Tuning a nanobody against a VRR-NUC domain protein

The target is a VRR-NUC domain-containing protein from Micromonosporaceae: MTARRRPEDDFQRKVLDLCKLLHLHTAHFRPAMTAAGRWITPVSGDGKGWPDLTIVGPGGVLFRELKSATGSHRPEQRQWAVWLAEAGQDVAVWKPRDWESGRIAAELDAIRRPAARMAVSGA

The starting binder is a nanobody: QVQLVESGGGLVRTGGSLRLSCAASGSVNSGWEWKWYRQAPGLQREWIATIHYGRRTTYASSVEGRFTGSRENEETVYLYLNNLEPEDTAVYYCEVDPPDTDDSYWGQGTQVTVSS

Computed backbone of the complex, before any changes:
Amino acid sequence: MTARRRPEDDFQRKVLDLCKLLHLHTAHFRPAMTAAGRWITPVSGDGKGWPDLTIVGPGGVLFRELKSATGSHRPEQRQWAVWLAEAGQDVAVWKPRDWESGRIAAELDAIRRPAARMAVSGA
Amino acid sequence: QVQLVESGGGLVRTGGSLRLSCAASGSVNSGWEWKWYRQAPGLQREWIATIHYGRRTTYASSVEGRFTGSRENEETVYLYLNNLEPEDTAVYYCEVDPPDTDDSYWGQGTQVTVSS
Repeated sequence: MTARRRPEDDFQRKVLDLCKLLHLHTAHFRPAMTAAGRWITPVSGDGKGWPDLTIVGPGGVLFRELKSATGSHRPEQRQWAVWLAEAGQDVAVWKPRDWESGRIAAELDAIRRPAARMAVSGA
Repeated sequence: QVQLVESGGGLVRTGGSLRLSCAASGSVNSGWEWKWYRQAPGLQREWIATIHYGRRTTYASSVEGRFTGSRENEETVYLYLNNLEPEDTAVYYCEVDPPDTDDSYWGQGTQVTVSS
């Protein structure tokens, strides 16, 4: 696609495309505009601030917030990151530089293969 | 502000091992990530590992299986370098950064030299 999109849109697209290429299951929680013109994520309960992506593979589950260079920080996002981490979940923030360094690809690859199943059966 | 100091570099023969340390000037928030990078002469800086509280350490493919990163506490992380090769010769840097900004804090680096 052309380079006319905003940097955060290009970053999200690259990450989602790589997840598809690696056959990982993703849930992407996108903002939606209310009738009053405000952007919200349409979730109920304590869901405000849930991470942008939930990514599932045979090797585990990743919860990831996608941030552009100066993306705003909300208290609800921090709170969910704390709750998930305290529950022993793999929660982190990915930034465009993490794509450039190869970190994101490495983290996705780590959950693509279950170590025990890969070592025993090759499947 | 966080200041970082890497140490443990040196000269080692092929097949040898080293332990690198990265020490912070104070406690680093548990939500922040510790990263290891290296830069060989004439090459760009290469990400090699990410260490985070409660998460599995992640490695670049070039070092996976030979290098092991660990967090000792809120002030210190290690990088164990095993089965070293001449291609591992580089200045090794650590970085910490907060999850919600582009701010980051870097050490000055520690030289690792692997002789044949």

Residues are numbered sequentially along each chain, not by an antibody scheme. All structures and outcomes here are model predictions, untested by experiment.

The nanobody sits with its framework W47 against the target's S101, G102, R103 and A106. From CDR1, E33 and K35 form salt bridges with target R103 and D98, respectively, while CDR2 lies near target D90 and E107. The acidic CDR3 meets basic side chains, with E95 pairing with target R97, D97 with target K95 and R97, and D100 with target R78. Every mutation below is in the binder.

1. What happens with R55E/D100L? Computed binding falls sharply, and no reliable pose emerges. In CDR2, R55 lies against target D90 and near target R64 and R103, so reversing its charge could help or hurt. Leucine in CDR3 cannot keep D100's salt bridge to target R78, a plausible cost, though the two mutations cannot be separated.

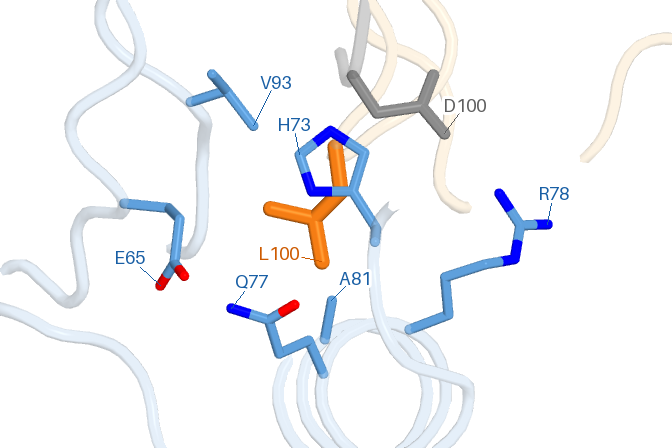
D100L near target H73 and R78, with the old side chain gray, the new one orange and target residues blue. These views use one predicted model apiece and draw its polar contacts as dashes; the description keeps to bonds found in a majority of the models.

2. How does T58D/D100Y fare? Again computed binding drops steeply, leaving the placement uncertain. Binder T58 rests on target E107, so aspartate there may bring two negative charges together. Tyrosine at 100, like leucine, gives up the charge that pairs with target R78.

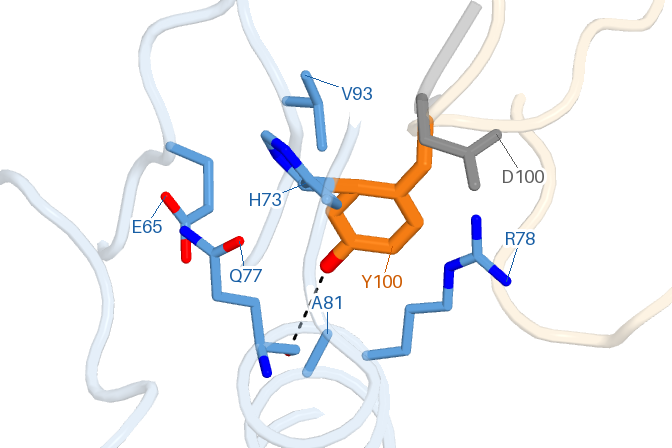
D100Y beside target H73, Q77 and R78.

3. What about T50S/T58W, both in CDR2? Computed binding goes down. Binder position 50 only grazes target R103 either way. The tryptophan reaches beyond target E107 to L62, D90, A110 and I111, and the pose shifts, with binder D100 trading its packing on target H73 for R78. The added bulk may disturb the fit elsewhere.

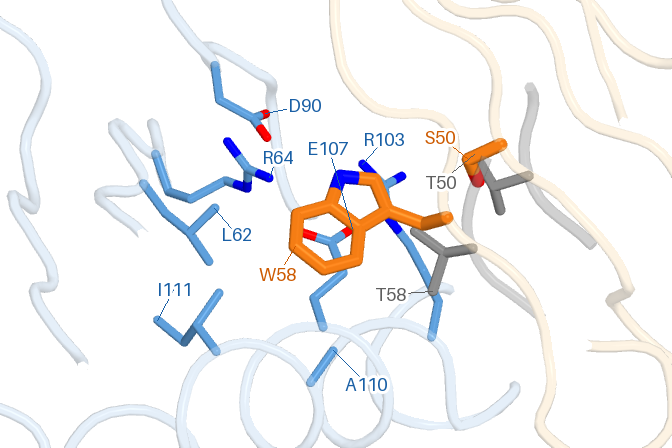
T58W and T50S with target L62, D90, R103, E107, A110 and I111.

4. What does T101W/S104E do to CDR3? It brings a large fall in computed binding, with no dependable pose. Binder T101 makes a backbone hydrogen bond to target K95, which a bulky ring might disturb. Glutamate at 104 looks suited to nearby target R97, so charge alone does not explain the result.

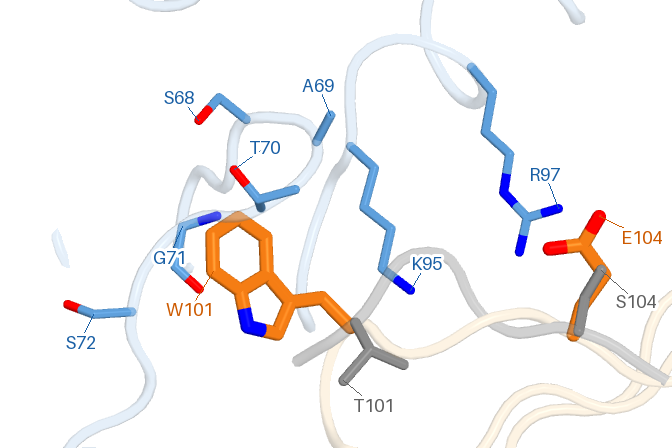
T101W and S104E, laid onto the earlier design's pose, near target A69, K95 and R97.

5. Where does D97E/D102I lead? Computed binding declines. The longer E97 keeps the salt bridges to target K95 and R97, but packs on K95 instead of R97 and approaches the like-charged target D98. Binder I102 touches target A69, as the aspartate does. The pose shifts, perhaps to accommodate the longer acid.

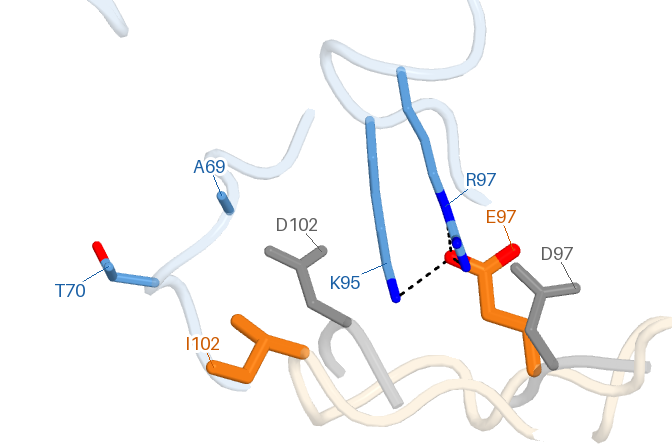
D97E and D102I with target A69, K95 and R97.

6. And W34T/T101S? Computed binding is lower. Serine at 101 keeps the backbone hydrogen bond to target K95 and adds another to K67, while binder S104 gains one to target R97. These contacts do not explain the decline. Position 34 in CDR1 makes no lasting target contact, but its tryptophan may support the nanobody's own fold.

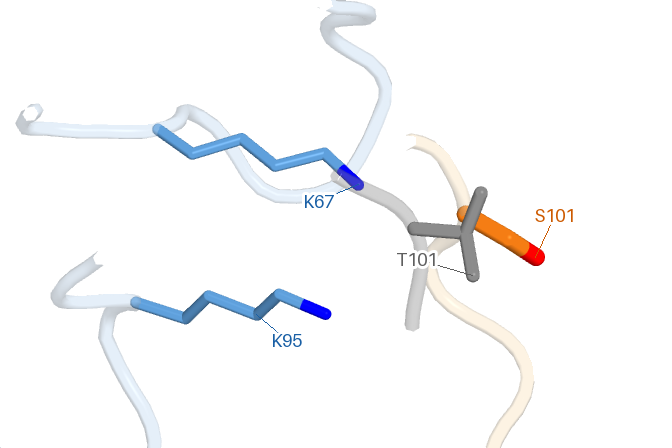
T101S next to target K67 and K95.

7. How does G31L/P99V/T101S compare? Computed binding goes up, and this variant replaces the start as the best design so far. Where glycine has no steady contact, L31 in CDR1 packs on target R78 and V82. Binder V99 stays on target V93, and S101 keeps its bond to target K95. The pose shifts, bringing binder Y53 onto target A85. New nonpolar packing on this helix is a likely contributor, though no mutation is tested alone.

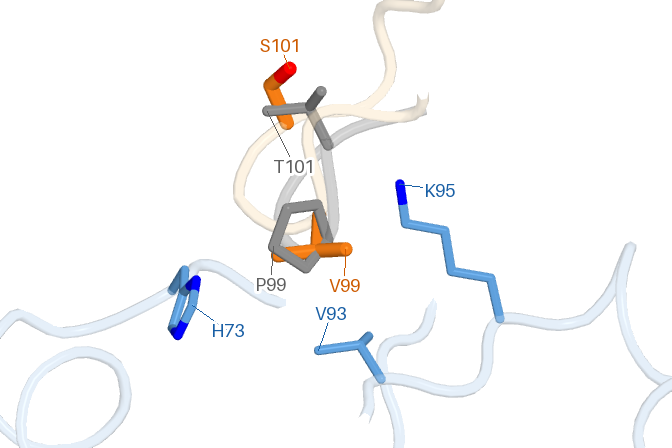
P99V and T101S beside target H73, V93 and K95.

8. What follows from W32D/Y53L? Computed binding rises again, and both mutations are carried forward. In CDR2, Y53 lies on target A85 and V91, whereas L53 lies on A81 and A85, a helix turn apart. Leucine may suit that flat alanine surface, but W32D in CDR1 could also matter, despite making no steady target contact. The gain comes even as binder D97 nears the like-charged target D98.

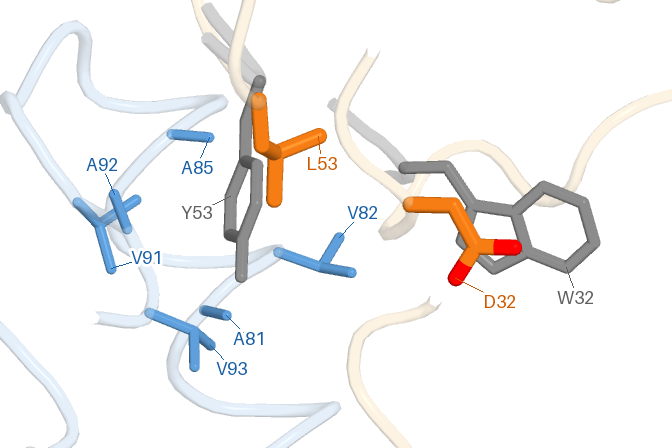
Y53L and W32D with target A81, V82, A85 and V91.

9. What does T50Y/H52L/T58Y make of CDR2? Computed binding goes far down. The tyrosines add hydrogen bonds, Y50 to target R103 and Y58 to target D90, but T58's bond to target E107 disappears, as does H52's packing on target A92. The pose shifts, taking binder L31 off target R78 and L53 off A81 and A85. The new bonds apparently fail to make up for these losses.

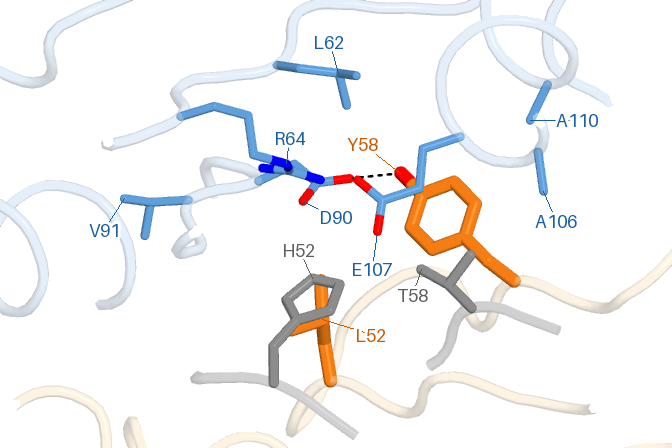
T58Y and H52L near target D90, V91, E107 and A110.

10. How about G54L/S101R? The drop in computed binding is large. Binder L54 packs on target A85, which glycine only brushes, and R101 retains the backbone bond to target K95, so the contacts offer no explanation. Possibly the CDR2 turn needs glycine's flexibility, or arginine is unwelcome near the target's lysine.

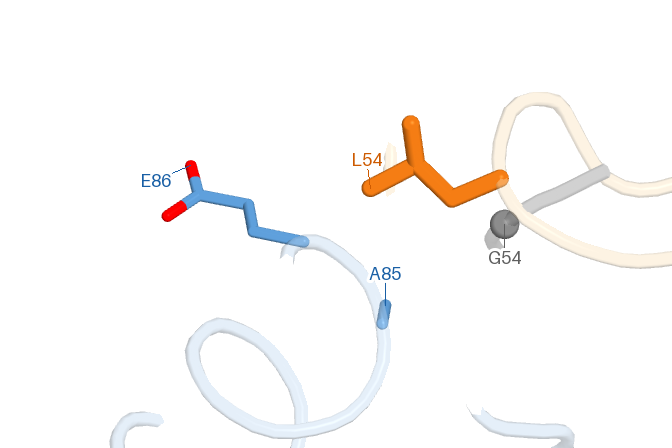
G54L beside target A85 and E86.

11. What comes of P98I/V99P/S104D? Computed binding falls a long way. Binder I98 loses proline's backbone hydrogen bond to target K95, while P99 leaves target V93 and makes a backbone bond to K67. Binder D104 gains a salt bridge to target R97, but moving the proline may reshape CDR3 at a greater cost.

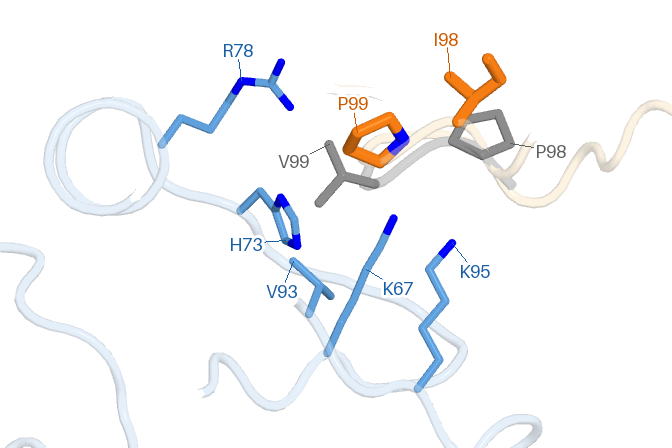
V99P and P98I with target K67, V93 and K95.

12. What is the effect of T50E/R56G/Y59M, all in CDR2? Computed binding is essentially unchanged, and the mutations are not kept. Binder E50 gains a salt bridge to target R103 but sits near the acidic target D98. Glycine gives up R56's salt bridge to target D90, and position 59 still skims target A106. Binder Y37 gains a hydrogen bond to target R97, while T58 loses its bond to target E107. Gains and losses may cancel.

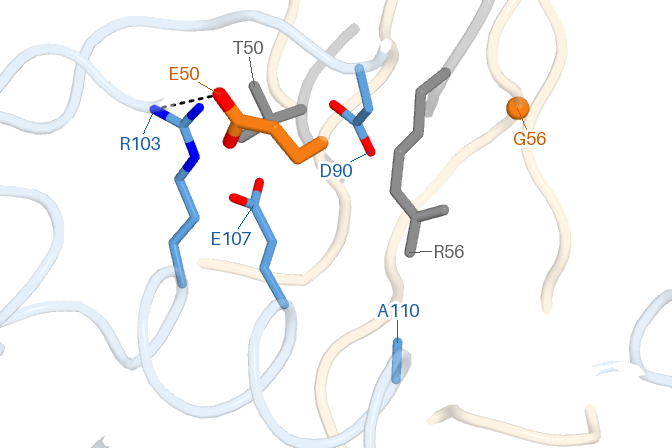
R56G and T50E near target D90, R103 and E107.

13. What does R56K/P98V bring? A steep decline in computed binding. Binder K56 touches target D90 without arginine's salt bridge, and V98 loses the backbone bond to target K95. Binder V99 also leaves target V93, and L31 leaves target R78. Since the previous variant tolerates losing R56, replacing P98 is the likelier cause.

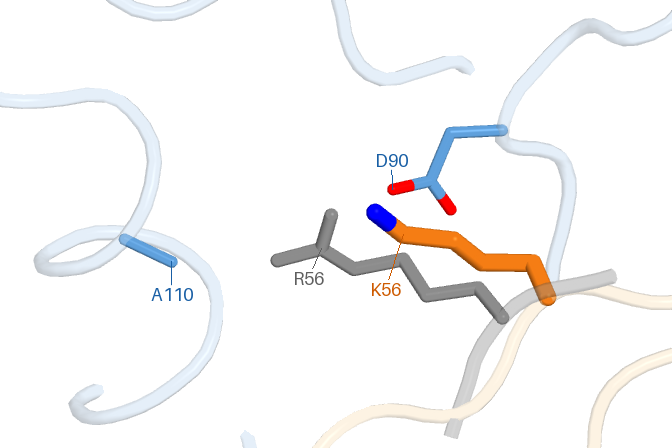
R56K beside target D90 and A110.

14. How does L31W/G54F/D97Q turn out? Computed binding is much lower, and the pose cannot be trusted. Neutral glutamine cannot reproduce D97's salt bridges to target K95 and R97. The rings at binder positions 31 and 54 may also crowd the target helix near R78 and A85.

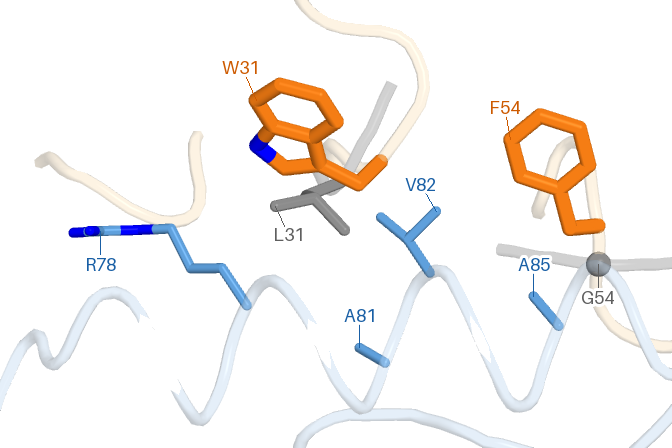
L31W and G54F, laid onto the earlier design's pose, with target R78, A81, V82 and A85.

15. What about N29S/L53I? Computed binding holds level, so the best design so far stays. Position 29 in CDR1 has no steady target contact either way. Binder I53 keeps target A85 and exchanges A81 for V82 and V91, while binder H52 gains a hydrogen bond to target R103. This nonpolar patch seems to accept either isomer.

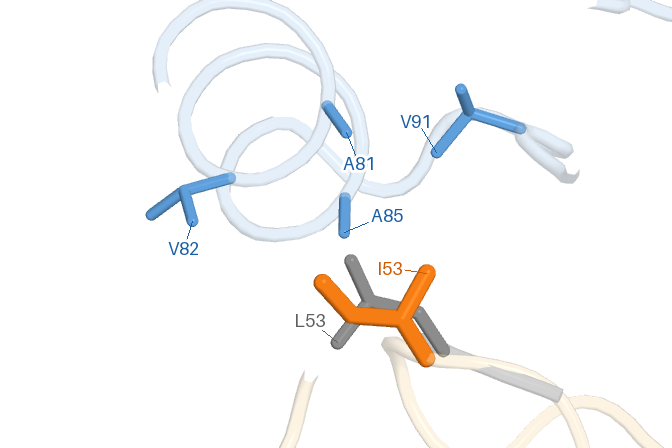
L53I against target A81, V82, A85 and V91.

16. What happens with L53D/E95Y/S104K? Computed binding plunges, with no convincing pose. Each mutation has a plausible cost: D53 puts a charge by the target's nonpolar A81 and A85, Y95 removes a salt bridge to target R97, and K104 adds positive charge near that same arginine.

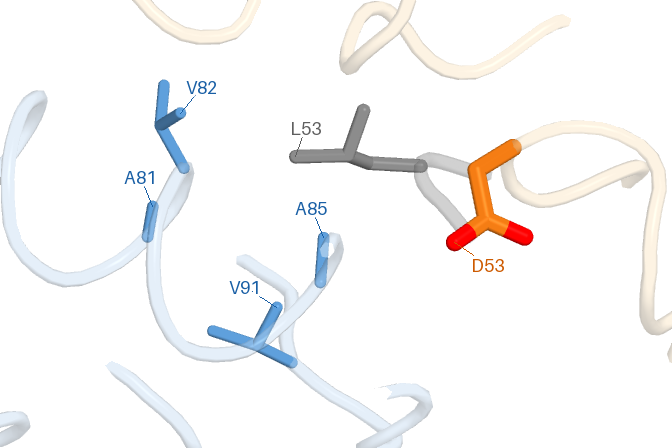
L53D near target A81, V82, A85 and V91.

17. And T58S/S104G? Computed binding goes up, and both mutations are kept. Binder S58 preserves threonine's hydrogen bond and packing with target E107, and G104 gives up a faint contact with target R97. Framework Y37 gains a hydrogen bond to that arginine. Smaller side chains may let the surfaces settle together, though neither mutation can be credited alone.

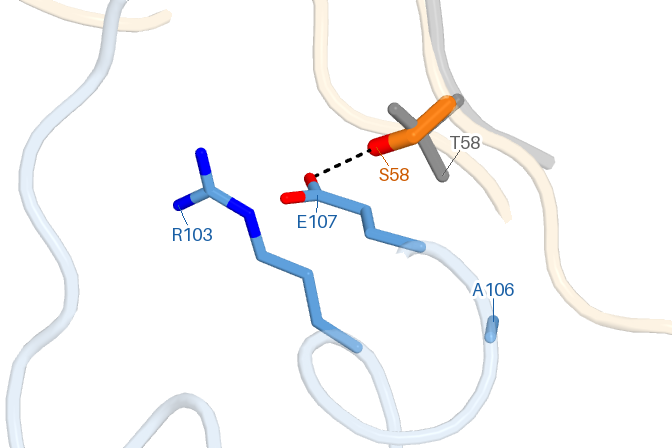
T58S with target R103, A106 and E107.

This last variant is the best overall, with computed binding far above the start and a confidently predicted interface. It carries G31L/W32D/Y53L/T58S/P99V/T101S/S104G.

Its sequence is: QVQLVESGGGLVRTGGSLRLSCAASGSVNSLDEWKWYRQAPGLQREWIATIHLGRRTSYASSVEGRFTGSRENEETVYLYLNNLEPEDTAVYYCEVDPVDSDDGYWGQGTQVTVSS

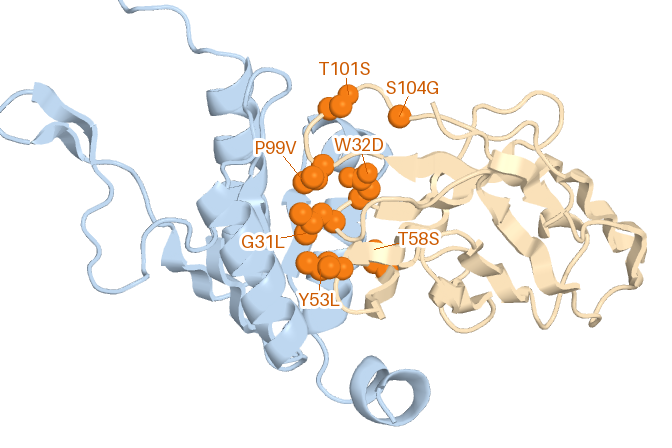
The final complex, with the target pale blue, the binder pale orange and side chains that differ from the start as orange spheres.

What does this target want? The predictions favor acids facing its basic residues: binder E33 at target R103, E95 at R97, D97 at K95 and R97, and D100 at R78. They favor medium-sized nonpolar side chains at binder 31 and 53 along the target's R78 to A85 helix, and a small hydroxyl side chain at binder 58 facing target E107. Binder P98 and S101 hold target K95 through backbone hydrogen bonds, V99 covers target H73 and V93, and framework W47 and Y37 meet the target around R103 and R97.

Although the mutations always come in groups, the predictions argue against removing the CDR3 acids, replacing binder P98 or G54, putting bulk at binder 58 or 101, and placing charge at binder 53, 58 or 104. Extra contacts that come with displacing existing ones often accompany lower computed binding.